# Fitting a nanobody to a LytR/AlgR family regulator

How can one binder satisfy a surface that mixes greasy side chains, charged groups and exposed backbone? Burying hydrocarbon is generally favorable, but polar groups stripped of water need new partners. The site here, built from helices, a strand and loops, belongs to a LytR/AlgR family response regulator transcription factor from Coprobacillaceae.

Target sequence: MLLKDIFYMERKLRTTFIVTPTHTYSTSEKLEDLLKRLGETFAMPHRSYIINLKMVQEITKDSALLVDGTSIPISRSYYKTLKDQINNLIP

Starting nanobody: EVQLVESGGGVVQPGGSLRLSCAASGFGLRIGFMYWYRQAAGIERELIASISARLTADYVDSVKGRFTISRDNSENTMYLQMNSLRAEDTGLYYCAALVRRRGSVFPRLYWGQGTLVTVSS

Structure prediction before any mutation:
Amino acid sequence: MLLKDIFYMERKLRTTFIVTPTHTYSTSEKLEDLLKRLGETFAMPHRSYIINLKMVQEITKDSALLVDGTSIPISRSYYKTLKDQINNLIP
Amino acid sequence: EVQLVESGGGVVQPGGSLRLSCAASGFGLRIGFMYWYRQAAGIERELIASISARLTADYVDSVKGRFTISRDNSENTMYLQMNSLRAEDTGLYYCAALVRRRGSVFPRLYWGQGTLVTVSS
């Protein structure tokens, strides 16, 4: 069970890091598998990242800035999926 | 020129109640999540409650059962009903909203200026 206050997740080699305001957790699970179990506010902007859209400060074409100051890249191949998910959350 | 304006702060005794309001204004606003953050002296702001455009609310444990977030989408206004207030609830309360402006693909988080809540005898 994952914390609802997660900022983002990052895949490095065979480890996924889950970053929250208080702790960083790790798991061997792949981002794609984790995303299937996460709520509707989570999205992949990049092959190596999941972000929590509730924790966004600002999104541009190139990056998502989170409220903790972290900047997450947005890759071209994920752009449409991210845009669609944002449209669902902000109708 | 998105503006968020909080109101309703004040001084109350322990066990008392306050109702905070946050009005969002601007042209062509499409508002996703709205949030209440709280900042006590010497501490970073903390998220305490959020509410989606579909009115799904979420709370941190320290306020569950005492605070109720609600939202009126026709008036772009959010509320926080705070009951059973405690001294540790004292702080500056900020409204925040994730807003997509007309013509923009992506949203941005906007902040209000804060309204002060003091809980003391």

All structures, and all verdicts on binding, are computed rather than measured. Residues are numbered sequentially along each chain, not by an antibody scheme. Each mutant is made from the working design, the best variant so far.

## 1. R30Y and G32P

Problem: Are R30Y and G32P likely to reinforce the interaction with the target?

Solution: No, they likely undermine it severely. Arg30 and Gly32 in CDR1 only graze the target around Ile90, yet the mutant has no reliable docked structure. Proline may forbid a loop shape that glycine allows, though either substitution could be responsible.

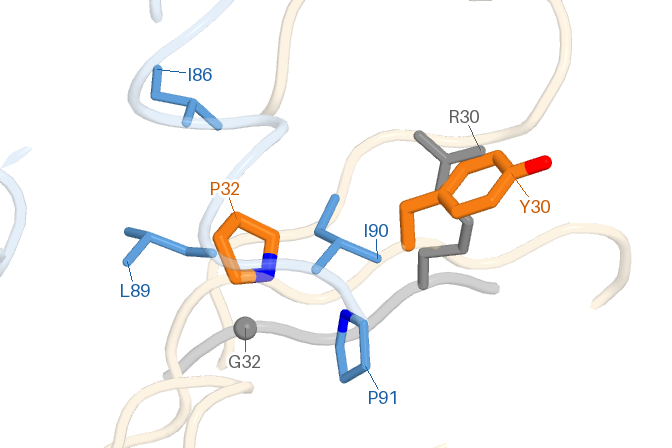
G32P and R30Y, with old side chains gray, new ones orange, and target Ile86, Leu89, Ile90 and Pro91 blue. Only one of the repeated predictions is pictured each time, with dashes for its possible hydrogen bonds; the text follows the consensus of the predictions, so the two can differ.

## 2. T56S and P107F

Problem: True or false: T56S with P107F would favor binding.

Solution: False; predicted binding is far worse. Binder Thr56 makes no lasting contact, whereas Pro107 in CDR3 rests against target Ile86 and Ile90. The mutant cannot be placed with confidence, perhaps because phenylalanine overfills that space, although its effect is not isolated.

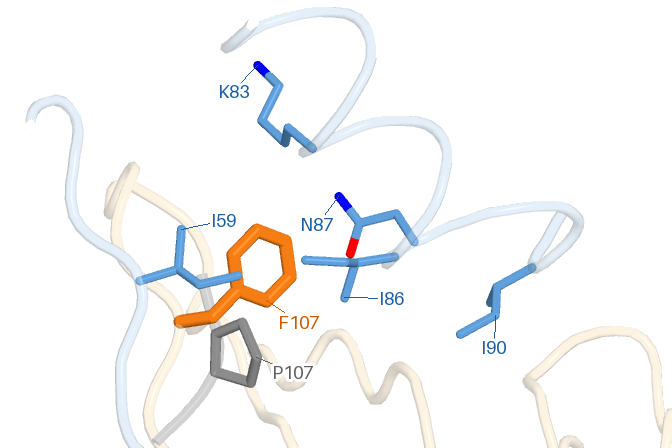
P107F beside target Ile59, Ile86 and Ile90.

## 3. L109M

Problem: How would you characterize the impact of L109M on the bound state?

Solution: Its computed stability is about the same. Methionine preserves this CDR3 position's backbone hydrogen bonds and packing with target Gln57. It also reaches target Val67, without evident benefit, so leucine stays.

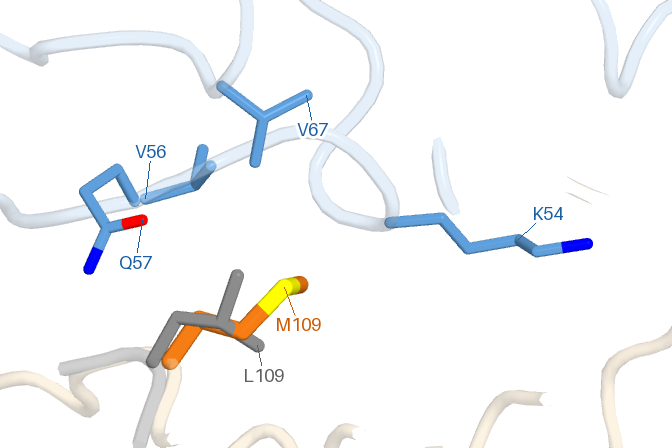
L109M with target Val56, Gln57 and Val67.

## 4. I31Q, R108F and L109D

Problem: Are I31Q, R108F and L109D together likely to strengthen the interaction?

Solution: No, they likely weaken it greatly. Binder Ile31 and Arg108 hardly meet the target, while Leu109 lies against target Gln57. No dependable complex emerges. The cost of partly burying aspartate is a plausible cause, but the other substitutions may contribute.

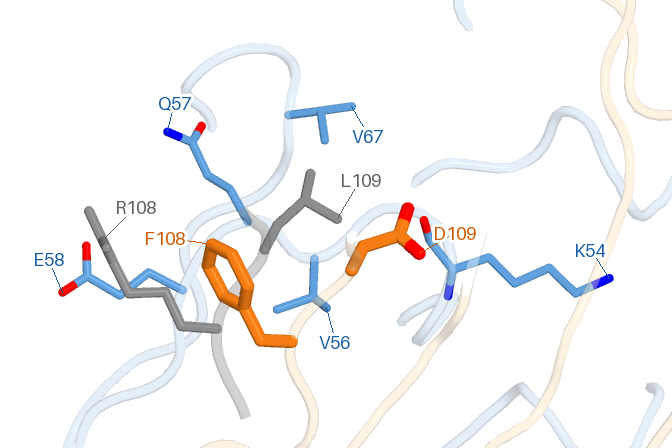
L109D and R108F near target Gln57, Glu58 and Val67.

## 5. F33L

Problem: True or false: F33L would improve binding over the working design.

Solution: False; it is predicted to disfavor binding strongly. Phe33 in CDR1 presses against target Thr41 and Lys54, and with leucine the binder's placement becomes uncertain. Both side chains are hydrophobic, so the ring's breadth or flatness probably matters.

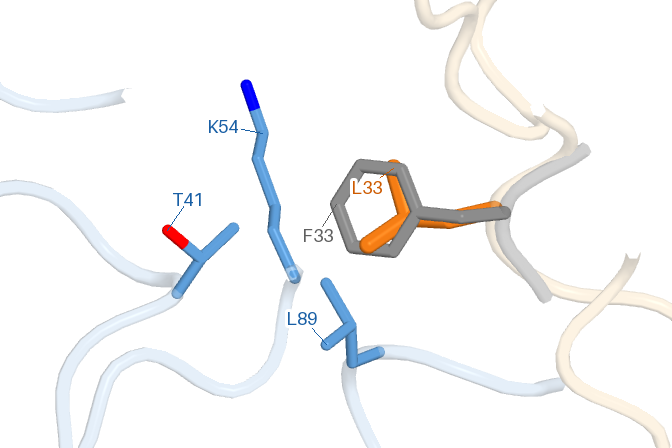
F33L with target Thr41, Lys54 and Leu89.

## 6. R100D

Problem: What does R100D do to the bound state?

Solution: The modelled bound state is greatly destabilized. Arg100 in CDR3 hydrogen-bonds to target Asn87 and the backbone of Ile90. Aspartate, short and lacking arginine's donor groups, presumably cannot replace these bonds, and no convincing binding mode remains.

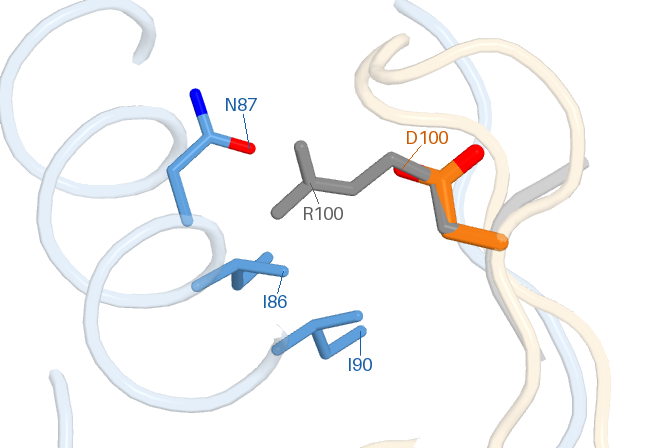
R100D beside target Ile86, Asn87 and Ile90.

## 7. D58Y

Problem: Is the interaction likely to be reinforced by D58Y?

Solution: No, it is likely much weaker. Asp58 in CDR2 touches target Lys4 and forms a salt bridge with target Lys54. Tyrosine removes the charge and adds bulk, either of which could explain why the mutant has no well-defined placement.

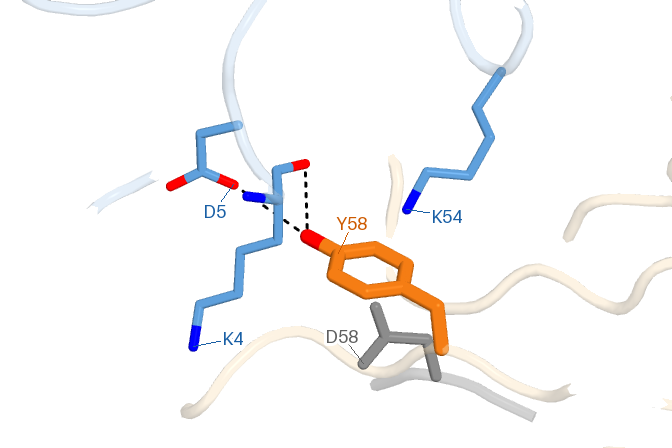
D58Y with target Lys4, Asp5 and Lys54.

## 8. F106R

Problem: True or false: F106R would favor binding.

Solution: True, by prediction, and it enters the working design. Phe106 in CDR3 contacts target Ile59, Thr60, Tyr79, Lys83 and Ile86. Arginine keeps the first two, leaves the helix and reaches target Lys61. Meanwhile, binder Pro107 gains packing and a backbone hydrogen bond with Ile59. Removing the ring may let the loop settle against the target strand.

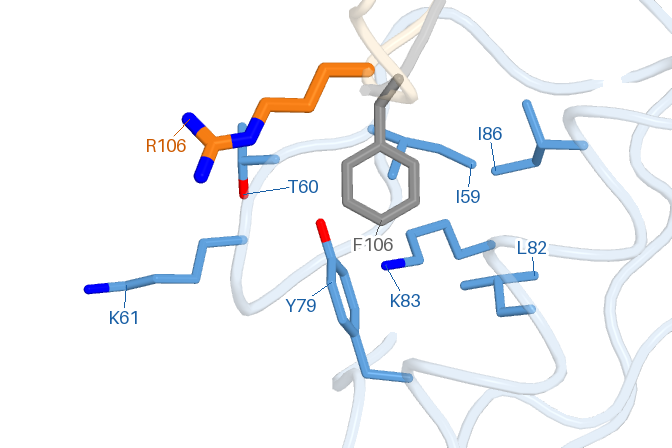
F106R among target Ile59, Thr60, Lys61, Tyr79 and Lys83.

## 9. L98M

Problem: How does L98M affect the bound state?

Solution: It is predicted to destabilize it. Leu98 in CDR3 leans on target Ile90, whereas methionine meets target Val56. Binder Trp111 gains a hydrogen bond to target Gln57, but binder Arg54 loses its bond to the backbone of target Asn88. The exchange appears unprofitable.

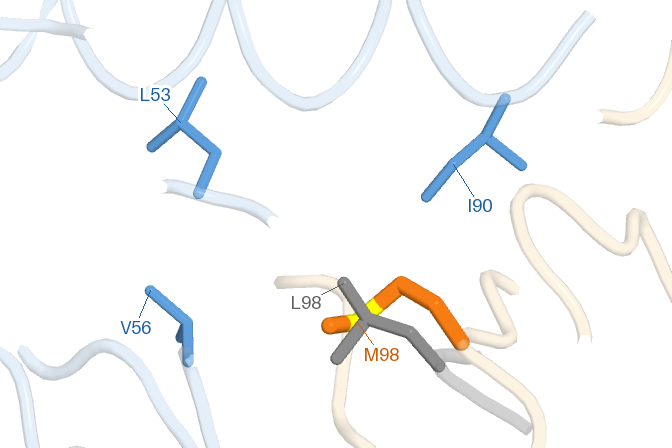
L98M with target Leu53, Val56 and Ile90.

## 10. P107K

Problem: Is P107K likely to reinforce the interaction?

Solution: No, it likely undermines it badly. Binder Pro107 sits among target Ile59, Ile86 and Ile90. With lysine, the nanobody docks differently, and the new residue hydrogen-bonds with target Lys54 and Gln57 and touches Val67. The isoleucine patch is probably a poor home for a charge.

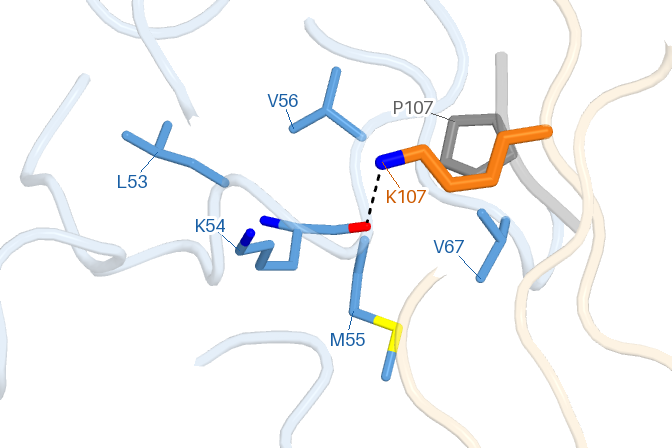
P107K, with the old binder laid onto the new pose, near target Lys54, Val56 and Val67.

## 11. S50Q

Problem: True or false: S50Q would help binding.

Solution: False; computed binding is far poorer. Ser50 in CDR2 hydrogen-bonds to target Lys54, which binder Phe33, Tyr35 and Asp58 also surround. Glutamine can form hydrogen bonds too, but may be too long for this crowded spot, and the mutant yields no trustworthy complex.

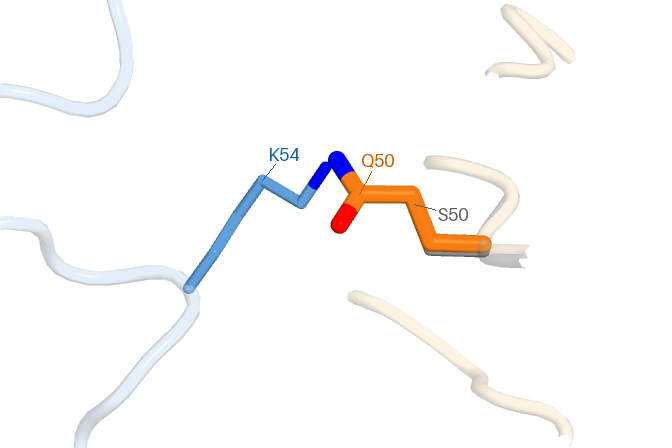
S50Q, with the mutant laid onto the earlier design's pose, beside target Lys54.

## 12. D58E

Problem: How would you describe the effect of D58E on the bound state?

Solution: Its predicted stability is essentially unaltered. Glutamate keeps the salt bridge to target Lys54 but loses contact with target Lys4. Set beside D58Y, this suggests that charge matters more than exact length. The working design keeps aspartate.

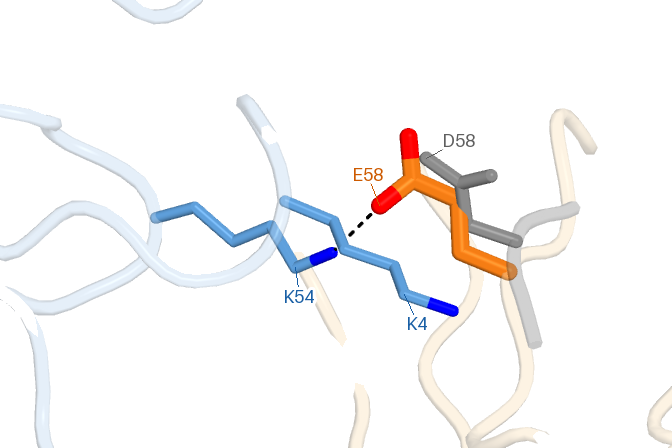
D58E with target Lys4 and Lys54.

## 13. I31V and L109I

Problem: Are I31V and L109I likely to strengthen the interaction?

Solution: No, they likely weaken it sharply. Binder residue 31 still skims target Ile90, and Ile109 keeps the backbone bond to target Gln57 while adding contact with Val56. Binder Arg106 loses target Thr60 and Lys61. These modest shifts do not explain so large a drop, and neither substitution is tested alone.

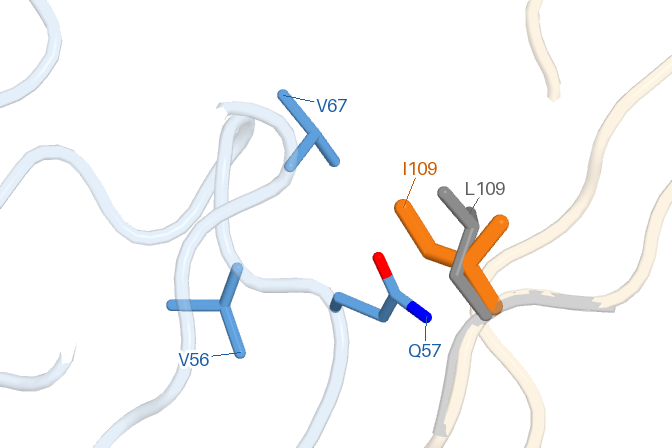
L109I beside target Val56, Gln57 and Val67.

## 14. P107V

Problem: True or false: relative to the working design, P107V would favor binding.

Solution: True; predicted binding improves, and valine is carried forward. It retains proline's backbone bond to target Ile59 and its packing against Ile59, Ile86 and Ile90. Binder Leu98 gains target Val56 and binder Val105 gains target Tyr79, while Arg106 releases target Thr60 and Lys61. Valine, compact and nonpolar like proline, may better suit an extended backbone.

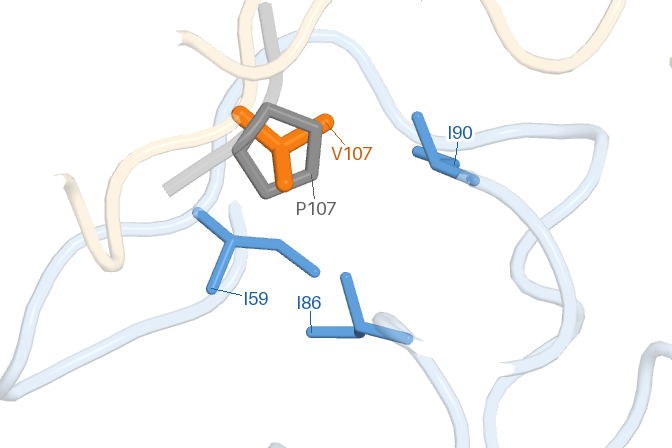
P107V among target Ile59, Ile86 and Ile90.

## 15. V105I and R108K

Problem: What impact do V105I and R108K have on the bound state?

Solution: They stabilize it in the model, and both are kept. Binder Ile105 holds valine's contacts with target Lys61, Tyr79 and Lys83 and adds Ile59 and Leu82. Binder Lys108 gives up arginine's salt bridge to target Glu58. Fuller packing may outweigh that loss, although the two effects cannot be separated.

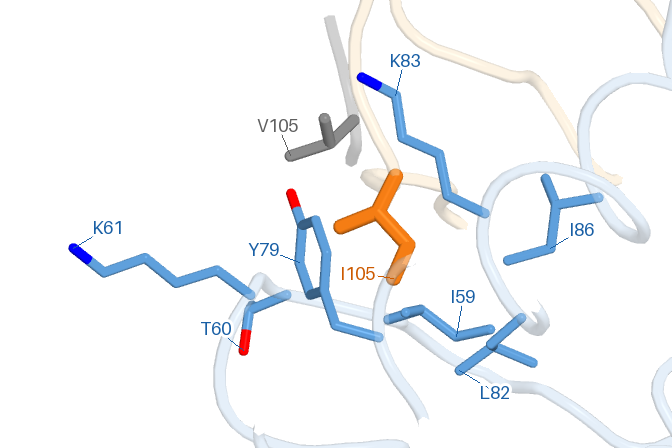
V105I with target Ile59, Lys61, Tyr79, Leu82 and Lys83.

## 16. G32L, S104L and R106V

Problem: Is the interaction likely to be reinforced by G32L, S104L and R106V?

Solution: Yes, it likely is, and all three are kept. The outgoing residues make only glancing contact. Binder Leu32 now rests on target Ile86 and Ile90, while Leu104 remains peripheral. Binder Val106 forms a backbone hydrogen bond with target Ile59 and nestles against it, Thr60, Tyr79 and Lys83.

Elsewhere, binder Phe33 gains target Leu53, binder Leu98 loses target Ile90, and binder Ile105 now lies on target Glu58, suggesting that CDR3 shifts. Added hydrophobic cover and backbone pairing may explain the gain, which belongs to the set.

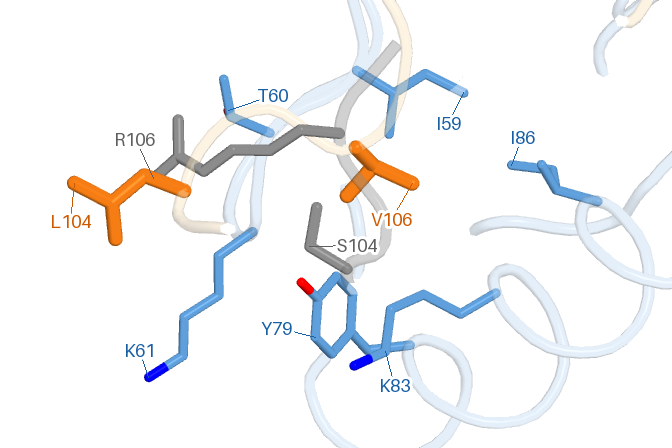
R106V and S104L near target Ile59, Thr60, Tyr79 and Lys83.

## What the target wants

Mutant 16 is the best design overall, with predicted binding far better than the start. It carries G32L, S104L, V105I, F106V, P107V and R108K.

Final sequence: EVQLVESGGGVVQPGGSLRLSCAASGFGLRILFMYWYRQAAGIERELIASISARLTADYVDSVKGRFTISRDNSENTMYLQMNSLRAEDTGLYYCAALVRRRGLIVVKLYWGQGTLVTVSS

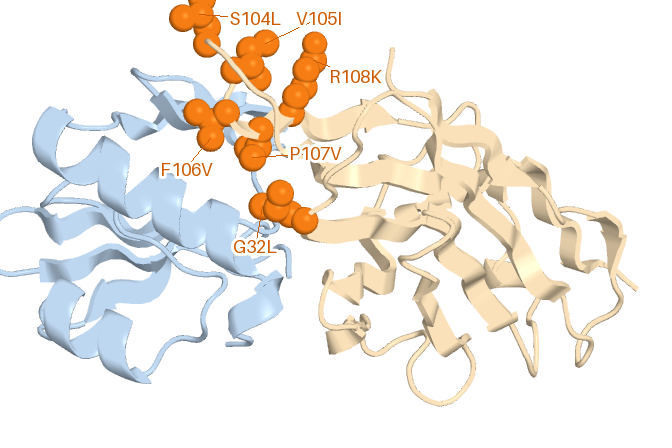
The final complex, with the target pale blue, the binder pale orange and side chains that differ from the start as orange spheres.

The predictions favor a CDR3 that pairs with the target strand, backbone to backbone: binder Val106 and Val107 with target Ile59, and binder Leu109 with target Gln57. Compact nonpolar side chains suit 106 and 107, and either leucine or methionine serves at 109.

Around target Lys54, they favor a binder with an aromatic ring at 33, a small hydrogen-bonding residue at 50 and an acid at 58. Near target Ile86, Asn87 and Ile90, the best design supplies hydrophobic cover from Leu32 and a long hydrogen-bond donor in Arg100. Leucine is preferred to methionine at binder position 98.

The predictions discourage lysine at 107, aspartate at 100, and changes that remove the ring, enlarge the serine or replace the acid with tyrosine around target Lys54. Proline at 32, phenylalanine at 107 and aspartate or isoleucine at 109 also warrant caution, though each is tested only in combination.